The target is a DUF3992 domain-containing protein.

Target sequence: MANLGCCSSSSSVNDSVCATVSIVDATTLIPIWENTTNFMINGTILVENNGLTNAWDAGIIINGVVAPVITAAPGESHSITVNNLTSIEVQGSGTGTVNTPVKVSFSLNYNF

Starting antibody Fv, numbered sequentially along each chain: VH: QVQLQESGPGLVKPSQTLSLTCSFSGFSITEDYAADGWIRQPSGKGLEWLAYIFPNDYTNYNPSLKSRLTISKDTSKNQVSLKITSVTAADTAVYFCARDGTYGFRYWGQGTLVTVSS VL: DIQMTQSTSSLSASVGDRVTITCRASQRIDKRLAWYQQKPGKAVKLLIYYADKLQSGVPSRFSGSGSGTDYTLTISSLQQEDFATYFCQQHYGLPPTFGQGTKLEIK

The two are predicted to dock like this:
Amino acid sequence: MANLGCCSSSSSVNDSVCATVSIVDATTLIPIWENTTNFMINGTILVENNGLTNAWDAGIIINGVVAPVITAAPGESHSITVNNLTSIEVQGSGTGTVNTPVKVSFSLNYNF
Amino acid sequence: QVQLQESGPGLVKPSQTLSLTCSFSGFSITEDYAADGWIRQPSGKGLEWLAYIFPNDYTNYNPSLKSRLTISKDTSKNQVSLKITSVTAADTAVYFCARDGTYGFRYWGQGTLVTVSS
Amino acid sequence: DIQMTQSTSSLSASVGDRVTITCRASQRIDKRLAWYQQKPGKAVKLLIYYADKLQSGVPSRFSGSGSGTDYTLTISSLQQEDFATYFCQQHYGLPPTFGQGTKLEIK
């Protein structure tokens, strides 16, 4: 029996990673992940702000773009799916005065 | 290769709306996560950022101009557009579109001159 | 807003000279600083990002340095094509802001 479509097709690998960080100010970029490979990677990022009273907002900086595109206030979670993800960083914002625990979870899809 | 090209009216009368379009070639604007923006430069003066549009259509505007600005994108045409309402002579400038990523504006158009005059 | 100051608006130099252009931010920007080259009638060109990283395709005679509030662009051996206006820009936060520019002229 002959197989149709004997040409190669793309393949993918999916990784899931999480990191917990503490936001202490509105200025420091906290590195989470960087693509150091030549592979194109798509990803979904979830930020969970586990802060309480007087906590900072948690912003996600993607691919070194100047400002966060999603921001989670204390008690919030937000997610975004992006093409060609090259880096993830966290930055605080708002009027916080206390260290803010933040969990960043992300799924990476590698295309070969 | 990535190229950005501005197009605009050249001459606009005071109180009218200035419309600008940036056309991308060499890749789709949805291909990478990046922000697209507009920057202007009046003759002999510095650069002034006007607006960003982000991949999820979130927008951000220069606060001093926010009430007059609208940025939008049309992914099917691979274009980003800016409108400035109620223009005056102070809006006369060269207008650039640019793409932001990896800690800077990596791609710029060549600029288009817009003159506001009666 | 974060103000970016280039203390020198114009600088004269000869081909082969080592040129240093400075930029100061009104607050710490922690190396979120880009340098651009502008020539009349041409698209603006990114030279340096993250204070000291060379953009792909930019000649190695260009380098950047600095931290905190004070940053420099250095051209180690000036070439004819390097006569242009140079801008710094903070990439720390919104609104992004630019220095007023330093025009590099033939002596």
């Amino acid at each position: 029996m002959a197989n149709l479509g004997c040409c190669s097709s793309s393949s993918s690998v999916n990784d899931s990673v999480c990191a917990t960080v503490s936001i202490v100010d509105a200025t420091t970029l906290i590195p989470i992940w960087e693509n150091t490979t030549n592979f194109m990677i798509n990803g979904t990022i979830l930020v969970e702000n586990n802060g309480l009273t007087n906590a900072w907002d948690a912003g996600i900086i993607i691919n070194g773009v100047v400002a966060p595109v999603i921001t989670a206030a204390p008690g919030e979670s937000h997610s975004i799916t992006v093409n060609n993800l090259t880096s993830i960083e966290v930055q605080g914002s708002g009027t916080g005065t206390v260290n803010t625990p933040v969990k960043v979870s992300f799924s990476l899809n590698y295309n070969f | 290769q990535v190229q950005l090209q501005e197009s605009g009216p050249g001459l606009v009368k005071p109180s009218q709306t200035l419309s600008l379009t940036c056309s991308f070639s060499g890749f789709s604007i949805t291909e990478d996560y990046a922000a697209d923006g507009w920057i202007r430069q009046p003759s002999g003066k510095g650069l002034e950022w006007l607006a960003y549009i982000f991949p999820n259509d979130y927008t951000n505007y220069n606060p001093s101009l926010k009430s007059r600005l609208t940025i939008s994108k049309d992914t099917s045409k691979n274009q980003v557009s800016l409108k400035i309402t109620s223009v005056t002579a102070a809006d006369t400038a060269v207008y650039f579109c640019a793409r932001d990523g990896t800690y800077g504006f990596r791609y710029w158009g060549q600029g288009t001159l817009v003159t506001v005059s009666s | 807003d974060i103000q970016m100051t280039q203390s020198t608006s114009s600088l004269s130099a000869s081909v082969g000279d080592r040129v240093t252009i400075t930029c100061r931010a009104s607050q710490r920007i922690d190396k979120r600083l880009a340098w651009y080259q502008q020539k009349p009638g041409k698209a603006v060109k990114l030279l340096i990002y993250y204070a000291d990283k060379l953009q792909s395709g930019v000649p190695s005679r260009f380098s950047g340095s600095g931290s905190g509030t004070d940053y420099t662009l250095t051209i180690s051996s000036l070439q004819q094509e390097d006569f242009a206006t140079y801008f710094c820009q903070q990439h720390y936060g919104l609104p992004p802001t630019f220095g007023q520019g330093t025009k590099l002229e033939i002596k």

All structures and binding effects described here are computed rather than measured.

## Trial 1: VH D32L and D100W

With VH D32L in CDR-H1 and D100W in CDR-H3, the modelled interface deteriorates sharply. In the starting design, VH Asp32 packs against and hydrogen-bonds to target Asn84, while VH Asp100 grazes target Gly64, Val65 and Val66. Leucine cannot make that bond, and tryptophan may crowd the target loop, but the variant has no reliable pose to confirm either cause. The starting Fv remains the working design.

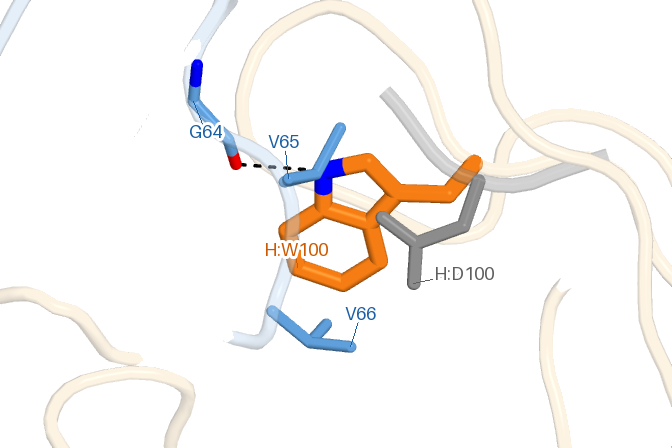
VH D100W beside target Gly64, Val65 and Val66, with the old side chain gray, the new one orange and target residues blue. Each close-up shows one of several predicted models, with close polar atoms joined by dashes; the text follows the consensus of the predictions, so the two can differ.

## Trial 2: VH T102Y and Y103F

The CDR-H3 pair VH T102Y and Y103F underperforms badly in silico and is dropped. Originally, VH Thr102 and Tyr103 form main-chain hydrogen bonds with target Asn63 and Gly64, and Tyr103 also bonds to target Glu89. The variant cannot be placed with confidence; added bulk at 102 or the missing hydroxyl at 103 could be responsible.

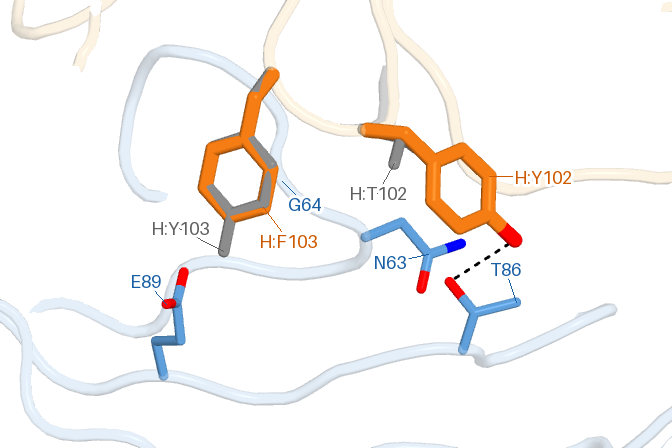
VH T102Y and Y103F with target Asn63, Gly64, Thr86 and Glu89.

## Trial 3: VH D32R and Y103H

Combining VH D32R with Y103H makes the modelled interaction much weaker, and neither is kept. Arginine puts a long, positive side chain where a short acid meets target Asn84, and histidine may be too short to reach target Glu89. Without a dependable pose, both explanations are conjecture.

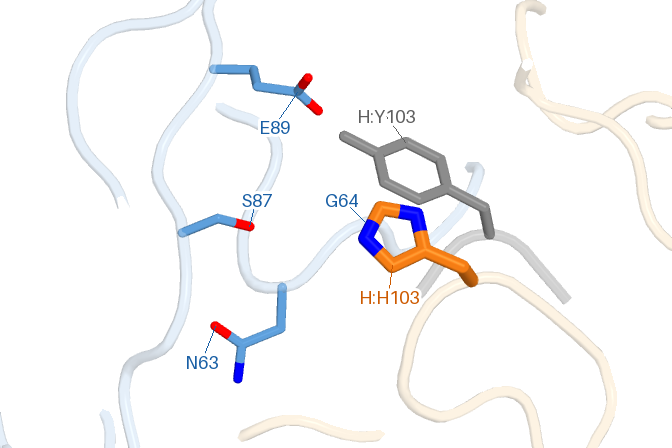
VH Y103H with target Asn63, Gly64, Ser87 and Glu89.

## Trial 4: VH G101Y

VH G101Y, in CDR-H3, leaves the modelled interface essentially unchanged. Like glycine, tyrosine only skims target Asn63, Gly64 and Val65, so the ring seems to find room but no useful partner. The working design keeps glycine.

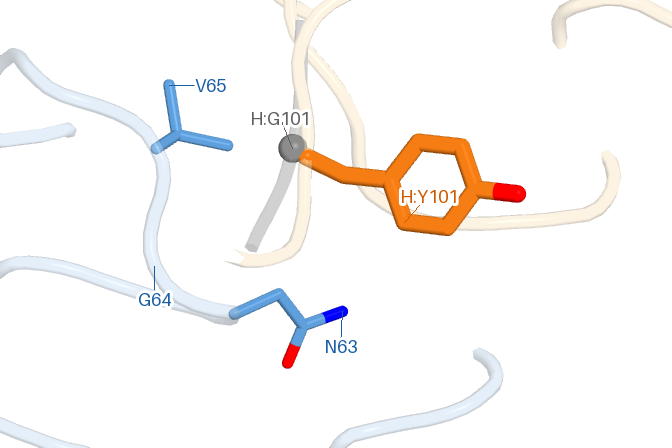
VH G101Y beside target Asn63, Gly64 and Val65.

## Trial 5: VH D32R and Y58S

The modelled interaction gets far weaker with VH D32R and Y58S, which are discarded. No trustworthy pose emerges. VH Tyr58, in CDR-H2, has only a glancing contact with target Val69 to lose, so suspicion falls on the bond between VH Asp32 and target Asn84, although neither mutation is tested alone.

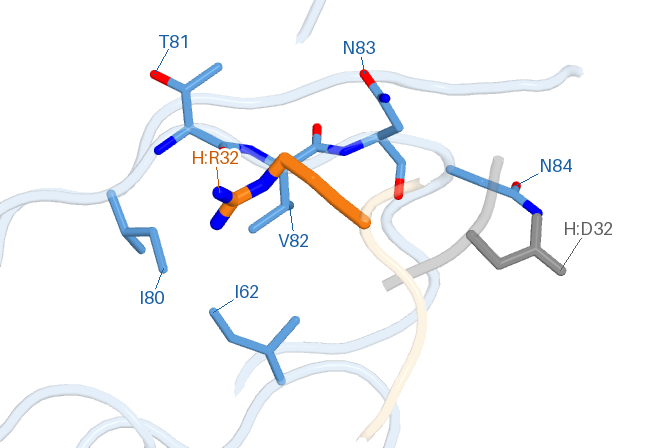
VH D32R laid onto the working design's pose, near target Ile62 and Ile80 through Asn84.

## Trial 6: VH D100T and Y103R

A variant carrying VH D100T and Y103R greatly underperforms the working design in silico and is set aside. It removes an acid near target Val65 and replaces the ring lying against target Gly64. Arginine could in principle pair with target Glu89, but the predicted pose is too uncertain to show any such compensation.

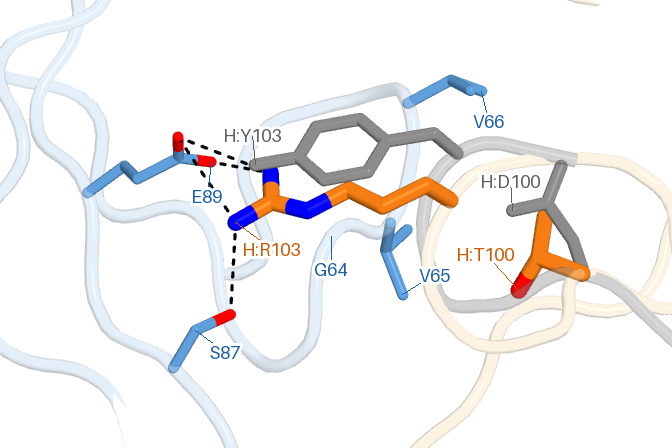
VH D100T and Y103R with target Gly64 through Val66, Ser87 and Glu89.

## Trial 7: VH Y58K and VL Y92L

With VH Y58K and, in CDR-L3, VL Y92L, the modelled interface improves. VH Lys58 rests against target Val69, which tyrosine hardly reached, and hydrogen-bonds to the backbone of target Pro68. Lysine plausibly suits this spot by combining a nonpolar stem with a donor tip. VL residue 92 trades target Thr27 for the more hydrophobic Leu29, and VL Arg32 gains a salt bridge with target Glu89. Both mutations enter the working design, their separate contributions unknown.

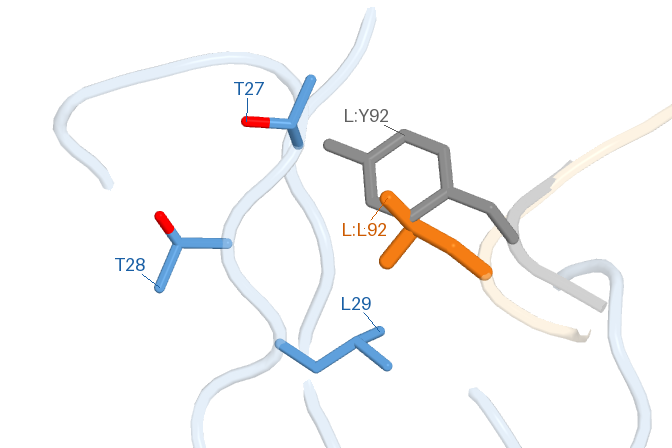
VL Y92L with target Thr27, Thr28 and Leu29.

## Trial 8: VH A34G and N60Y

Together, VH A34G and N60Y make the modelled interaction stronger, and both are carried forward. In CDR-H2, Asn60 merely brushes target Ala67, whereas Tyr60 lies against target Ala67 and Pro68 and bonds to the proline's backbone. VH residue 34 stays marginal to target Val65, while its CDR-H1 neighbours give up some contacts. The new ring is the likelier source of the gain, though the pairing leaves that open.

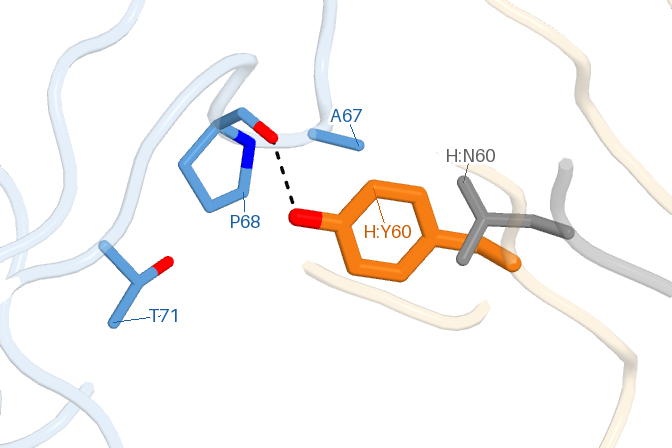
VH N60Y with target Ala67, Pro68 and Thr71.

## Trial 9: VL H91R and P96N

The CDR-L3 pair VL H91R and P96N outperforms the working design in silico and joins it. Local contacts do little to explain this: both positions still touch target Val66, and residue 91 keeps its bond to the target Gly64 backbone while leaving Val65. The benefit may be indirect, as VH Lys58 now bonds to target Thr71 and VH Tyr103 to target Ser87, although CDR-H3 loses bonds to the target backbone.

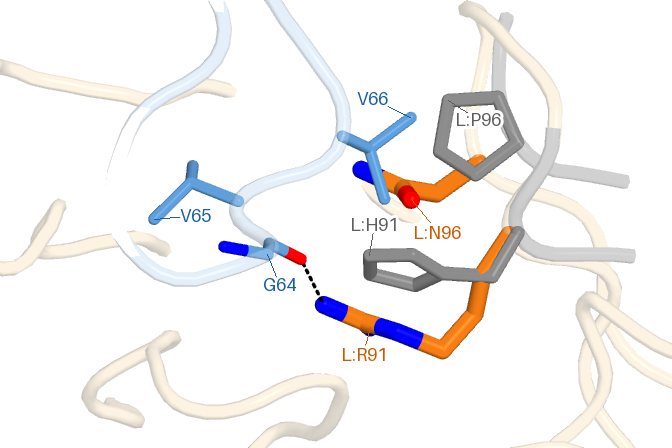
VL H91R and P96N beside target Gly64, Val65 and Val66.

## Trial 10: VH T102N

VH T102N improves the modelled interface and is retained. Asparagine preserves the main-chain bond with target Asn63 and adds a hydrogen bond to target Thr86, probably because its amide reaches farther than the threonine hydroxyl. VH Asp32 also regains its bond to target Asn84.

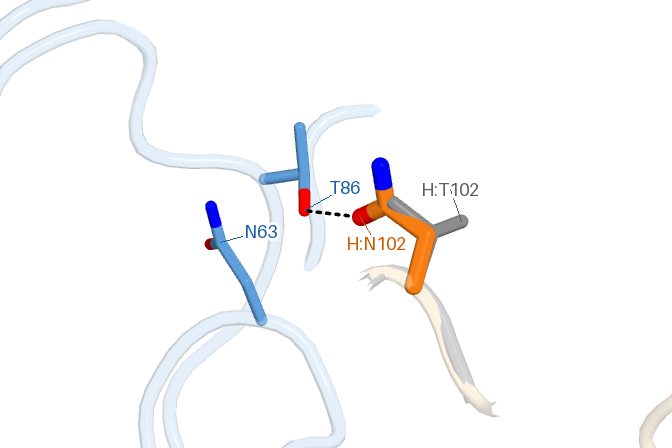
VH T102N with target Asn63 and Thr86.

## Trial 11: VH Y60H

After VH Y60H, the modelled interaction gets weaker, so tyrosine stays. Histidine makes the same kinds of contact with target Ala67 and Pro68, backbone bond included. Its smaller, more polar ring may cover them less well, and the bond from VH Lys58 to target Thr71 disappears.

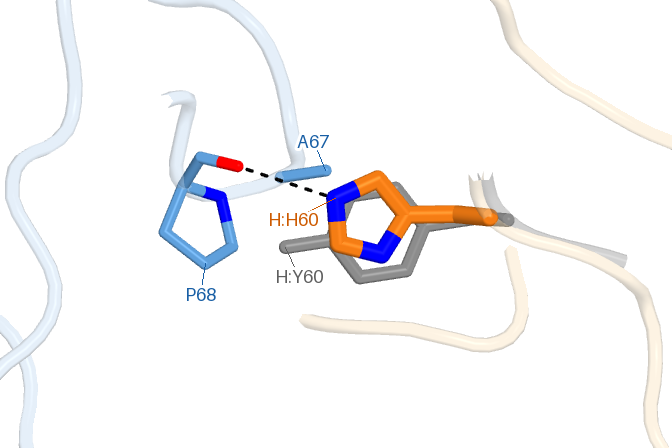
VH Y60H beside target Ala67 and Pro68.

## Trial 12: VH Y60N and VL G93S

The modelled interface deteriorates markedly with VH Y60N and VL G93S, and neither is adopted. VH Asn60 loses the tyrosine's hold on target Ala67 and Pro68, while VL residue 93 gives up only a faint contact with target Val66. This fits a preference for a large ring at VH 60, though the serine may share the blame.

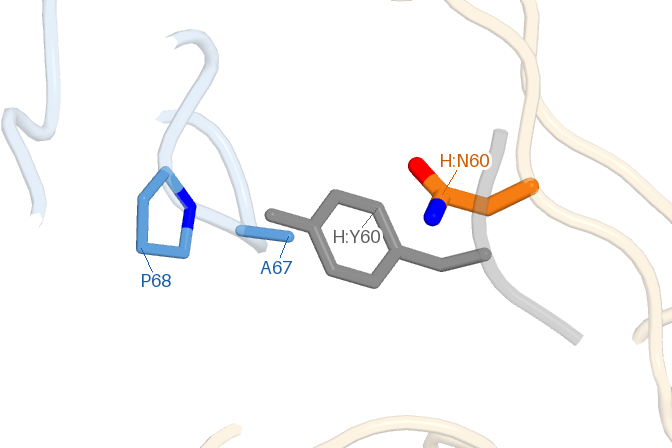
VH Y60N beside target Ala67 and Pro68.

## Trial 13: VH T30Q and D100E

VH T30Q with D100E underperforms by a wide margin in silico, leaving the working design as it is. VH Glu100 touches target Val65 just as aspartate does, and VH residue 30 loses a slight contact with target Asn83. More tellingly, VH Asp32 releases target Asn84 and VH Tyr33 loses its main-chain bond with target Asn83. Either longer side chain might be displacing CDR-H1.

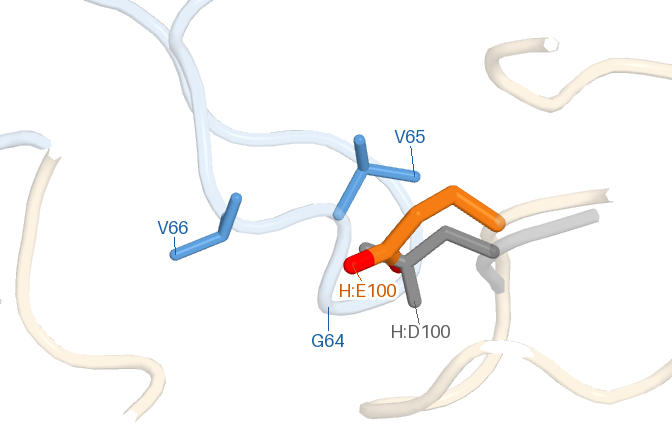
VH D100E with target Gly64, Val65 and Val66.

## Trial 14: VH N56F

The single CDR-H2 mutation VH N56F makes the modelled interaction much weaker and is rejected. Asparagine both contacts target Ile80 and hydrogen-bonds to the backbone of target Val69. Phenylalanine keeps only the Ile80 contact, and nearby VH Lys58 and Tyr60 lose contacts too. Despite its hydrophobic surroundings, the position appears to need a compact partner for the target's polar backbone.

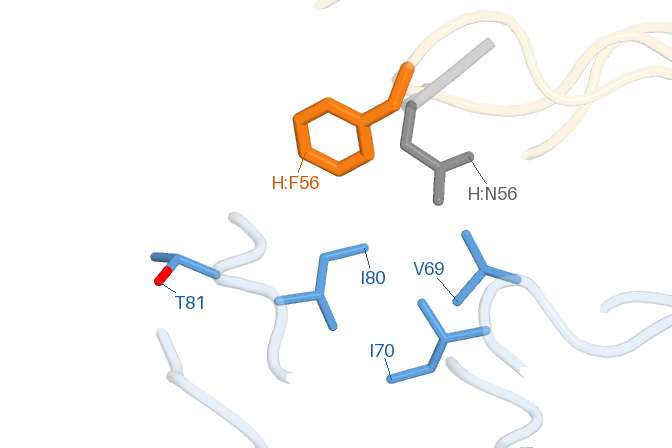
VH N56F with target Val69, Ile70, Ile80 and Thr81.

## Trial 15: VH Y33H

VH Y33H performs about as well as the working design in silico and is not taken up. Either ring nestles among target Ile62, Asn63, Val69 and Val82, and the main-chain bond with target Asn83 persists. The tyrosine hydroxyl therefore seems dispensable here.

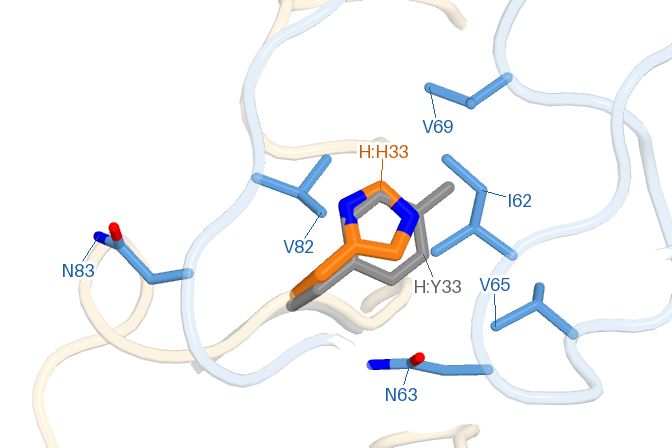
VH Y33H among target Ile62, Asn63, Val65, Val69, Val82 and Asn83.

## Trial 16: VH D32S and Y60N

When VH D32S accompanies Y60N, the modelled interface deteriorates severely, and both are dropped. They replace the side chains that engage target Asn84 and target Ala67 and Pro68, respectively. Weakening two anchors at once is a plausible cause, but there is no credible pose to inspect.

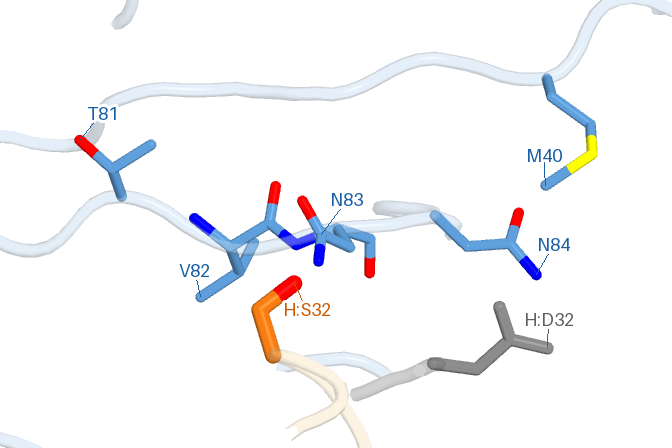
VH D32S laid onto the working design's pose, near target Met40 and Thr81 through Asn84.

## Trial 17: VL R91H

The reversion VL R91H underperforms in silico, so arginine remains. Histidine touches target Val65 and Val66 but here lacks arginine's bond to the target Gly64 backbone. The bonds from VH Asn102 and Tyr103 to target Thr86 and Ser87 also vanish. This single change shows that arginine contributes in its own right, perhaps by helping to position CDR-H3.

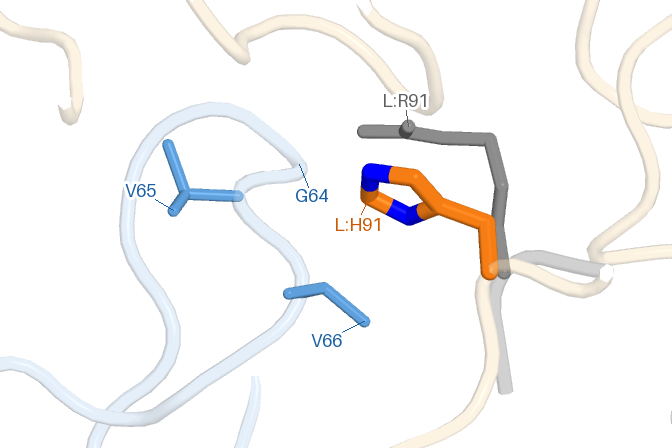
VL R91H beside target Gly64, Val65 and Val66.

## What the predictions favor

The best design is that of trial 10, which far outperforms the start in silico and has a confidently predicted interface. It carries VH A34G, Y58K, N60Y and T102N, with VL H91R, Y92L and P96N.

Final sequence: VH: QVQLQESGPGLVKPSQTLSLTCSFSGFSITEDYGADGWIRQPSGKGLEWLAYIFPNDKTYYNPSLKSRLTISKDTSKNQVSLKITSVTAADTAVYFCARDGNYGFRYWGQGTLVTVSS VL: DIQMTQSTSSLSASVGDRVTITCRASQRIDKRLAWYQQKPGKAVKLLIYYADKLQSGVPSRFSGSGSGTDYTLTISSLQQEDFATYFCQQRLGLPNTFGQGTKLEIK

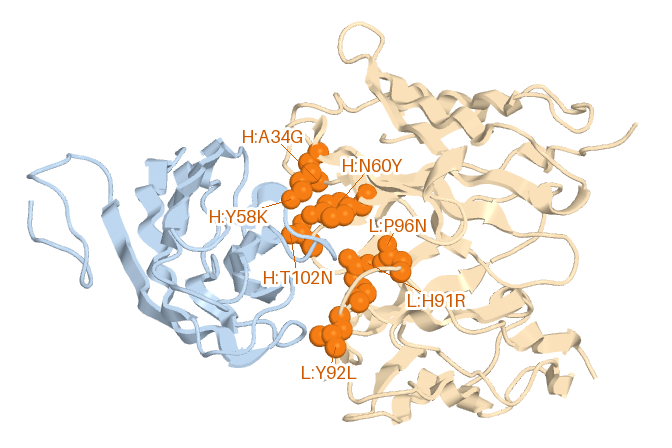
The final complex, with the target pale blue, the binder pale orange and side chains that differ from the start as orange spheres.

The predictions favor a binder that covers the largely nonpolar target stretch from Gly64 to Val69 while hydrogen-bonding to its backbone. A compact amide at VH 56, tyrosine at VH 60 and arginine at VL 91 each combine packing with such a bond. VH Phe54, VH Lys58 and a ring at VH 33, either tyrosine or histidine, extend the cover, and VL Leu92 meets target Leu29.

Around this patch, the predictions favor polar partners: VH Asp32 for target Asn84, VH Asn102 for target Thr86, VH Tyr103 for target Ser87 and VL Arg32 for target Glu89. They disfavor a bulky hydrophobe at VH 56, smaller side chains at VH 60 and histidine at VL 91. Replacing VH Asp32, Asp100 or Tyr103 also looks risky, since every such variant fares far worse in silico, although each carries a second mutation.